Engineer: The target is the YlxR domain-containing protein from Actinomycetes: MGHDAERTGPERTCVGCRKAAPRAQLLRLVREETLPGAAPRIRYDPSRSAPGRGAWIHADAQCLDLAITRGGLARSFRGAVDTGLLVGDLEELAPTTSWKR

The starting antibody Fv, numbered sequentially along each chain, is: VH: QVQLVQSGAEVKKPGASVKVSCKGSGYTFKDYWMHWVRQAPGQRLEWIGEIDPVDRDTKYNQKFKGRVTLTVDISASTAYMELSSLRSEDTAVYYCARDTPEGEFDIWGQGTLVTVSS VL: DVVMTQSPLSLPVTPGEPASISCRSSQSLVVTKGVNLLNWYLQKPGQSPQLLIYGASNRASGVPDRFSGSGSGTDFTLKISRVEAEDVGVYYCMQILHEPLTFGQGTKVEIK

Predicted structure:
Amino acid sequence: MGHDAERTGPERTCVGCRKAAPRAQLLRLVREETLPGAAPRIRYDPSRSAPGRGAWIHADAQCLDLAITRGGLARSFRGAVDTGLLVGDLEELAPTTSWKR
Amino acid sequence: QVQLVQSGAEVKKPGASVKVSCKGSGYTFKDYWMHWVRQAPGQRLEWIGEIDPVDRDTKYNQKFKGRVTLTVDISASTAYMELSSLRSEDTAVYYCARDTPEGEFDIWGQGTLVTVSS
Amino acid sequence: DVVMTQSPLSLPVTPGEPASISCRSSQSLVVTKGVNLLNWYLQKPGQSPQLLIYGASNRASGVPDRFSGSGSGTDFTLKISRVEAEDVGVYYCMQILHEPLTFGQGTKVEIK
Repeated sequence: MGHDAERTGPERTCVGCRKAAPRAQLLRLVREETLPGAAPRIRYDPSRSAPGRGAWIHADAQCLDLAITRGGLARSFRGAVDTGLLVGDLEELAPTTSWKR
Repeated sequence: QVQLVQSGAEVKKPGASVKVSCKGSGYTFKDYWMHWVRQAPGQRLEWIGEIDPVDRDTKYNQKFKGRVTLTVDISASTAYMELSSLRSEDTAVYYCARDTPEGEFDIWGQGTLVTVSS
Repeated sequence: DVVMTQSPLSLPVTPGEPASISCRSSQSLVVTKGVNLLNWYLQKPGQSPQLLIYGASNRASGVPDRFSGSGSGTDFTLKISRVEAEDVGVYYCMQILHEPLTFGQGTKVEIK
């Protein structure tokens, strides 16, 4: 790993647009266990290290739309997901305070 | 022109392994997940699995887990599918297909016939 | 596994006439209202599959407007408003929501 690891370090695929980016530039989403029969809940992980299955996304309104409204998260997790709290999580807790508009 | 070009036909004996390659051209290889699908004679298409070229994350149809390995070589813009412990029912045409963010499997390779015979 | 069931399995057609193919999924394919993760493919004789419709109703690039898709939930339809000779082949629906991804049996369209 070279000296530019922080800027170009390990890459992840955005769950919305499917483009690669350095992990440091993406927000982490985590799958939360729910009751049997309920769709798993997807939450923002501001620590970037919470245990559990995760995904990564650009802080970008188009990427959020692809992930939530157009099925990117459901495709990534191969089934229905509950994103009902996710937008609020991102608005309250994400470092950039709101999605790029 | 966007294309996926696969390696040539293979004839194998039961118990052997096969590795099929799929080279992408005309697009940025790492921006698209790669899927593998097969079609046995007279049968429907069957999904084998997928790989994200960026972090090498894979998902496999449970039917093949333990026998299939998907890999990529980004510098060569090439995906590989290796299937081990071959059986006669693995005789099929094997396809690669790229996946878009909208869920389009829009470009498919030409197919690779793998024949497993005793 | 999610079972995809097509009907009919064989569809002889006269050029210029309409054709309709049904696909039923054993589980809902709805992500949100108006978004269903169901694709249609045509496999012409001797060729690999080619995408016709994605997301139940969106025509892929370069696909003629005589092809249209509709449906929601578990029931989907592909229509060809006027069949042409180059439309012969096997049509497949595919669901991409539930793992493993699964295809229908195929509908063979041929000229009578």

Analyst: All structures and binding outcomes here are computational predictions, not assay measurements.

Engineer: The first round is heavy P101I, in CDR-H3, where the proline rests against target C17 and R18. What happens?

Analyst: Computed binding goes down, so the start remains the running best. The variant has no reliably predicted placement, which leaves the cause unclear.

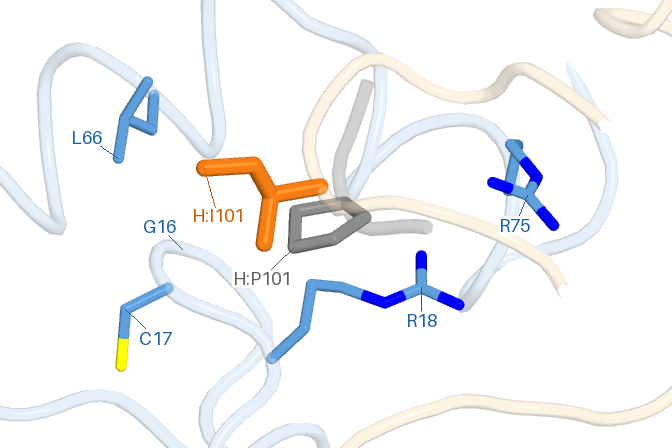
Heavy P101I with target G16, C17, R18, L66 and R75, the old side chain in gray, the new in orange and the target residues in blue. Dashes in these pictures mark polar contacts in a single prediction; the text goes by what most predictions agree on, which may be fewer bonds.

Engineer: In the same loop, heavy D99 forms salt bridges with target R18 and R75. What about D99P?

Analyst: It is far inferior by the score, with no dependable pose. Proline cannot pair with either arginine and restricts the backbone, so both charge and loop shape may suffer.

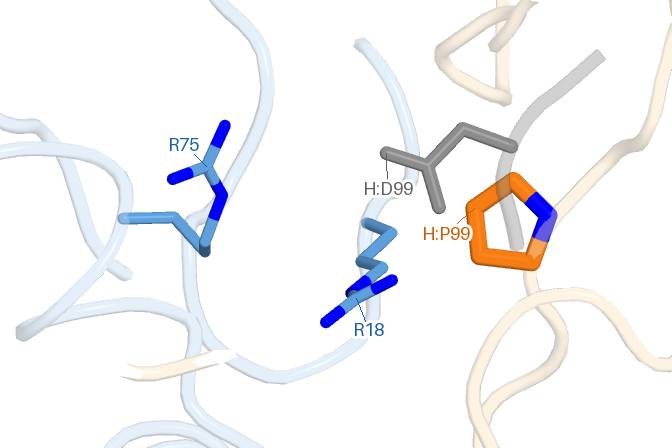
Heavy D99P beside target R18 and R75.

Engineer: Suppose heavy D99W replaces that aspartate, while light V35E replaces a CDR-L1 valine lying against target R70?

Analyst: Computed binding drops sharply, and the complex is uncertain. Losing the acid between two arginines is again a plausible cause, though the light substitution may contribute.

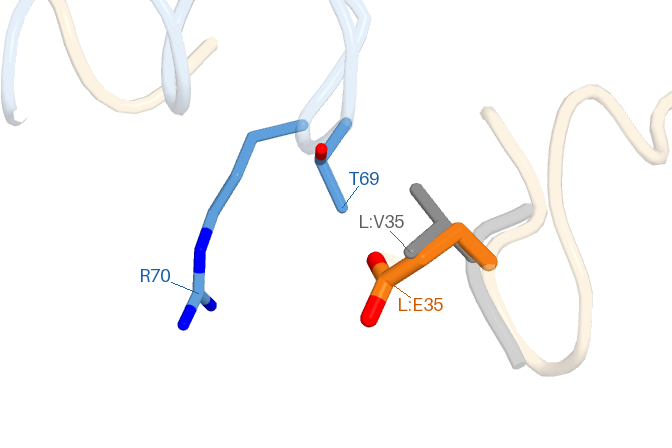
Light V35E near target T69 and R70, with the variant laid onto the earlier design's pose.

Engineer: Next come heavy E50L and light L37T. The CDR-H2 glutamate pairs with target R78, and the CDR-L1 leucine touches target R75.

Analyst: By the score, this pair is far inferior. No convincing pose emerges. Removing a salt bridge at one arginine and shrinking the nonpolar surface against another could both be costly.

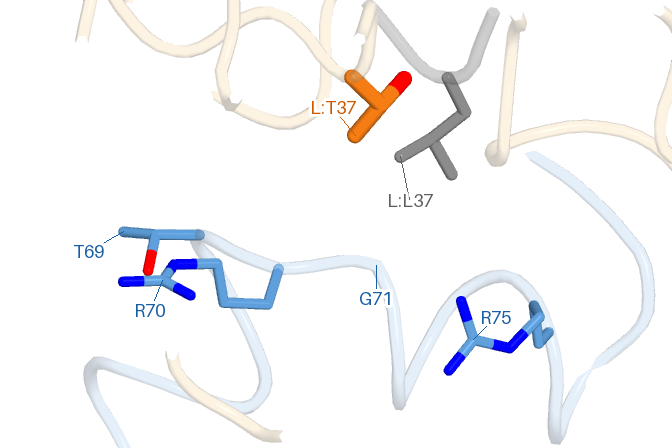
Light L37T with target T69, R70, G71 and R75.

Engineer: How about heavy W33L with light E99N? The CDR-H1 tryptophan lies against target R18, and the CDR-L3 glutamate against target R78.

Analyst: Computed binding goes up, and both substitutions enter the running best. Each new residue keeps its predecessor's partner. Heavy E102 gains a salt bridge to target R70, while heavy D99 loses its bridge to target R18. The smaller leucine may let the loops settle differently, but this round cannot divide the credit.

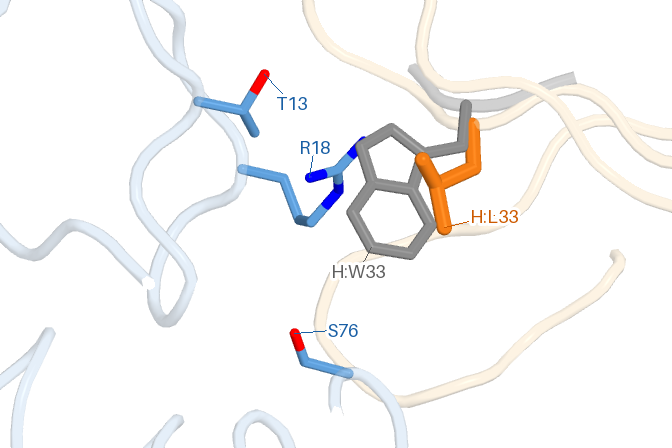
Heavy W33L with target T13, R18 and S76.

Engineer: Now heavy D52H and light L97A. The CDR-H2 aspartate hydrogen-bonds to target T13. The CDR-L3 leucine touches target A74 and G79, with a backbone hydrogen bond to the latter.

Analyst: The result is far inferior by the score. Histidine touches target T13 and bonds to the target R18 backbone, but alanine holds no lasting contact. The pose shifts, gaining salt bridges while heavy K30, V54 and K59 lose contacts. The missing leucine or the histidine ring may be displacing the binder.

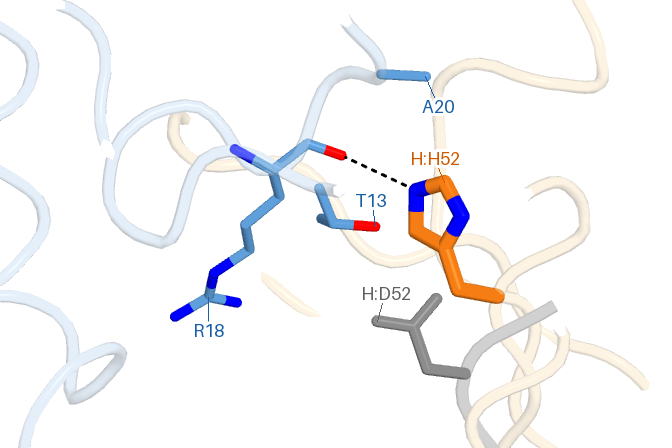
Heavy D52H with target T13, R18 and A20.

Engineer: What if that leucine grows through light L97F, while heavy D57P replaces a CDR-H2 aspartate paired with target R53?

Analyst: Computed binding falls. Phenylalanine touches target A74, G79 and A80 but lacks the backbone hydrogen bond, and proline has no stable partner. The wider packing probably fails to repay two lost polar interactions.

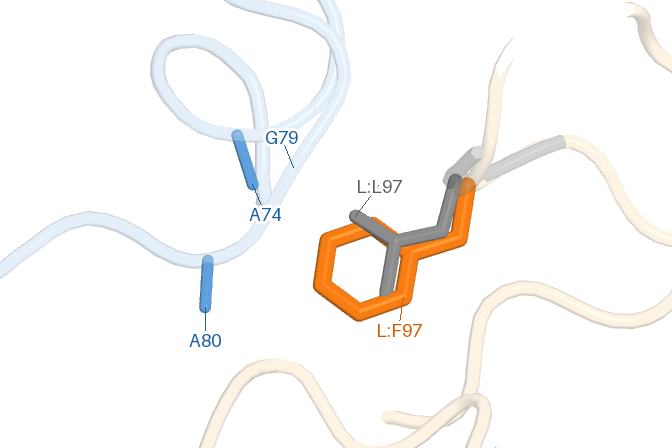
Light L97F with target A74, G79 and A80.

Engineer: Then heavy K59E and light L101Q. Both old residues touch target R78. The CDR-H2 lysine also bonds to the target S76 backbone, despite sitting near the arginine's like charge.

Analyst: Computed binding goes down steeply, with no trustworthy placement. An acid looks attractive beside arginine, but glutamate cannot donate lysine's hydrogen bond, and glutamine makes a nonpolar CDR-L3 contact polar. Either could be responsible.

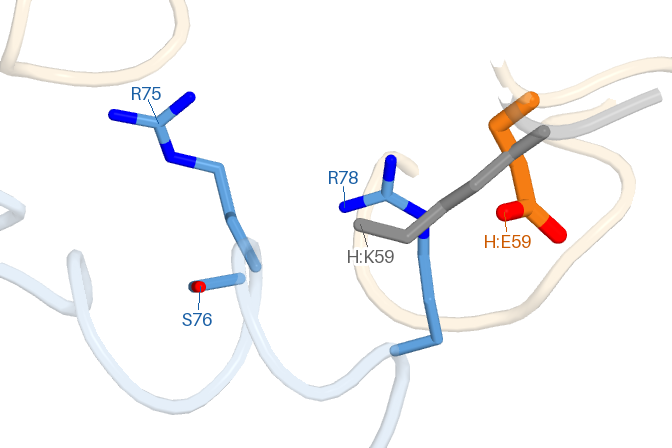
Heavy K59E with target R75, S76 and R78.

Engineer: And heavy Y32F with light L101I? The CDR-H1 tyrosine has no consistent target contact, and the leucine is the one against target R78.

Analyst: That variant is inferior by the score. Neither new residue holds a target contact. Light V35 picks up target T69, but heavy E102 loses its bridge to target R70. Isoleucine branches closer to the backbone and may reach the arginine less well, though an indirect effect of the phenylalanine is possible.

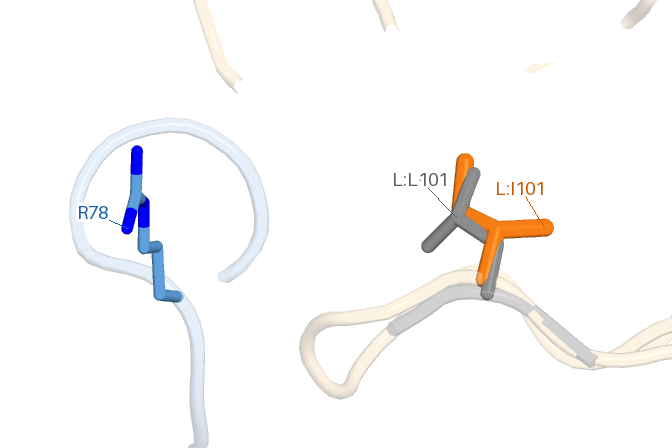
Light L101I with target R78.

Engineer: Heavy T100, in CDR-H3, hydrogen-bonds through its backbone to target R75. What does T100D do?

Analyst: It lowers computed binding. The aspartate only grazes target R75, although light I96 gains a backbone hydrogen bond to target R78. This position may depend more on backbone placement than on complementary charge.

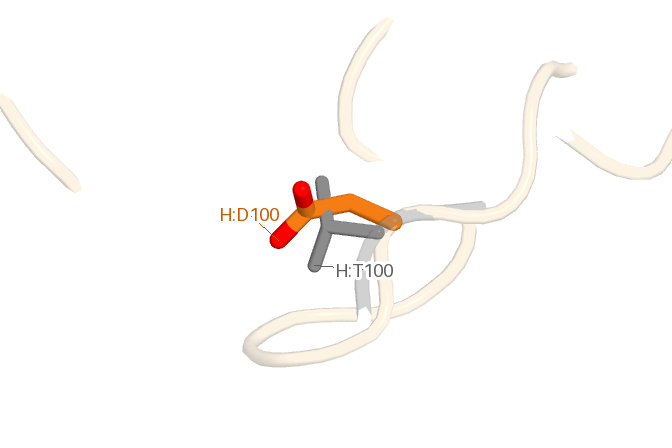
Heavy T100D, with no target residue close enough to be drawn.

Engineer: What about heavy T100Q at that position, together with heavy G103W, where the glycine just brushes target R75?

Analyst: The pair is far inferior by the score and has no reliable pose. Tryptophan may not fit where glycine sits, and replacing the threonine may again disturb the loop.

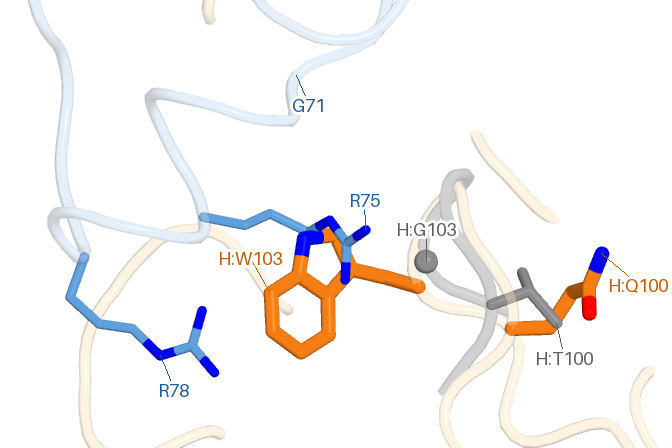
Heavy G103W and T100Q near target G71, R75 and R78, with the variant laid onto the earlier design's pose.

Engineer: In CDR-L1, light T32 hydrogen-bonds to the backbone of target T69. How does T32E fare?

Analyst: It is superior by the score and joins the running best. Glutamate lies against target D82 and T83, bonding to both the side chain and backbone of the threonine. Its length seems to bring hydrogen bonds within reach that outweigh repulsion from the nearby aspartate.

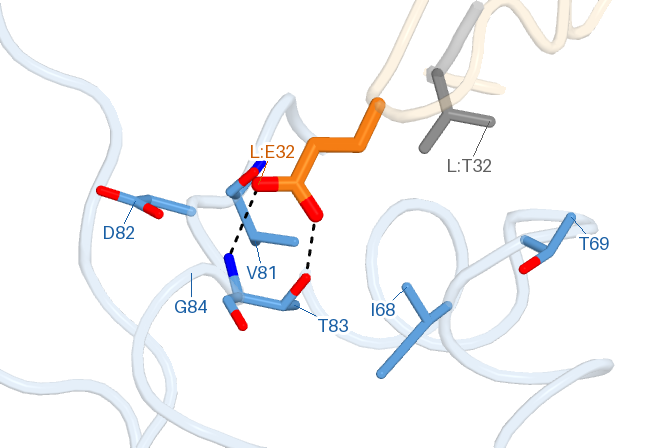
Light T32E with target I68, T69, V81, D82, T83 and G84.

Engineer: The next round combines heavy D52I and P101I. The aspartate bonds to target T13. The proline touches target C17 and R18, and its backbone now bonds to target R75.

Analyst: Computed binding rises, so both are carried forward. The isoleucines sit against target T13 and against target C17 and R18, respectively, without those hydrogen bonds. Heavy D55 now bonds to target T13, and the heavy T100 backbone to target R18, while light K33 leaves target T69. Nonpolar packing may work because neighbors take over the polar bonding. Since heavy P101I alone is unfavorable in the starting design, either its effect depends on context or heavy D52I outweighs it.

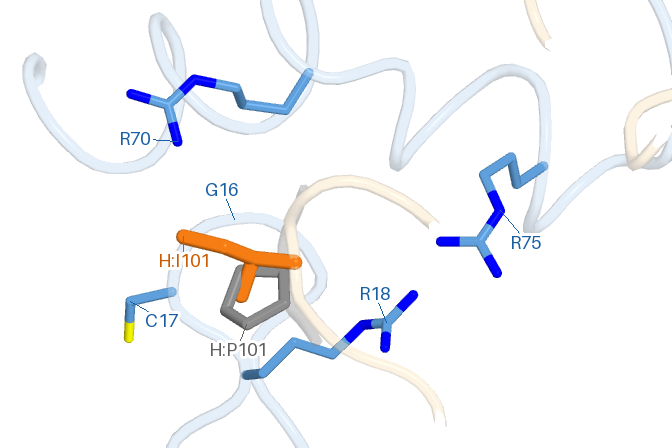
Heavy P101I with target G16, C17, R18, R70 and R75.

Engineer: Heavy L33 rests against target R18. What happens when L33W restores the tryptophan?

Analyst: Computed binding goes down a long way, and leucine stays. The ring contacts target R75 instead. Heavy E50 switches from target R78 to R75, and heavy D31 and K59 lose their bonds to target K19 and S76. Despite some new CDR-H3 contacts, the bulk appears to upset the surrounding polar network.

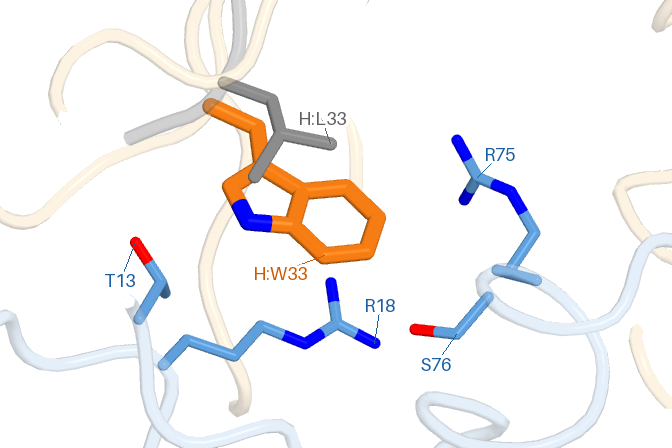
Heavy L33W with target T13, R18, R75 and S76.

Engineer: And light V31I, where the CDR-L1 valine touches target A74 and A80?

Analyst: By the score it is inferior. Isoleucine keeps only target A74, and light E32 loses its packing against target D82. Even one extra carbon may nudge this loop out of place.

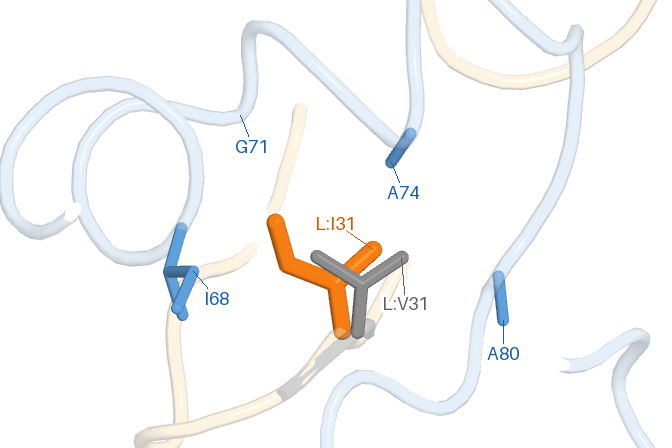
Light V31I with target I68, G71, A74 and A80.

Engineer: Heavy D99 currently forms a salt bridge with target R75 alone. What does D99E give?

Analyst: A variant superior by the score, which becomes the running best. Glutamate bridges both target R18 and R75, probably because it carries the same charge with longer reach. Hydrogen bonds also shift: the backbones of heavy I101 and light I96 engage target R75 and R78, respectively, while heavy T100 and light N99 lose bonds to target R18 and R78.

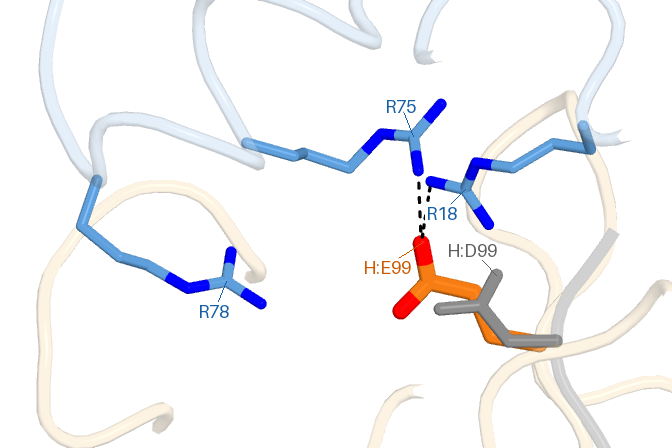
Heavy D99E with target R18, R75 and R78.

Engineer: Which design is best overall?

Analyst: The one with heavy W33L, D52I, D99E and P101I, plus light T32E and E99N. It is far superior to the start by the score, and its interface is confidently predicted: VH: QVQLVQSGAEVKKPGASVKVSCKGSGYTFKDYLMHWVRQAPGQRLEWIGEIIPVDRDTKYNQKFKGRVTLTVDISASTAYMELSSLRSEDTAVYYCARETIEGEFDIWGQGTLVTVSS VL: DVVMTQSPLSLPVTPGEPASISCRSSQSLVVEKGVNLLNWYLQKPGQSPQLLIYGASNRASGVPDRFSGSGSGTDFTLKISRVEAEDVGVYYCMQILHNPLTFGQGTKVEIK

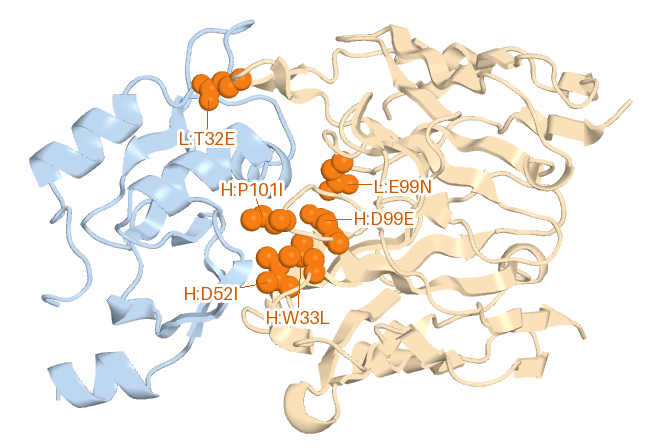
The whole final complex, with the target in pale blue, the binder in pale orange and side chains that differ from the start as orange spheres.

Engineer: What does this target want from a binder?

Analyst: The predictions favor well-placed acids against its basic residues. Heavy E99 spans target R18 and R75, while heavy D31, E50, D57 and E102 pair with target K19, R78, R53 and R70, respectively. Light E32 serves differently, reaching target T83 for hydrogen bonds.

Around these, they favor aliphatic side chains of fitting size: heavy L33 on target R18, heavy I52 on target T13, light V31 and L97 on the patch around target A74, and light L37 and L101 on target R75 and R78. Heavy I101 covers target C17, R18 and L66, but is supported only in combination. The clearest preferences come from single substitutions, at heavy 33, 99 and 100 and light 31 and 32.

They disfavor removing the acid at heavy 99, adding bulk at heavy 33 or light 31, and replacing heavy T100. Paired substitutions also suggest caution with heavy K59 and G103 and the light-chain leucines. A nearby arginine is not enough reason to add an acid: the predictions favor one that reaches a partner while preserving the packing and backbone bonds around it.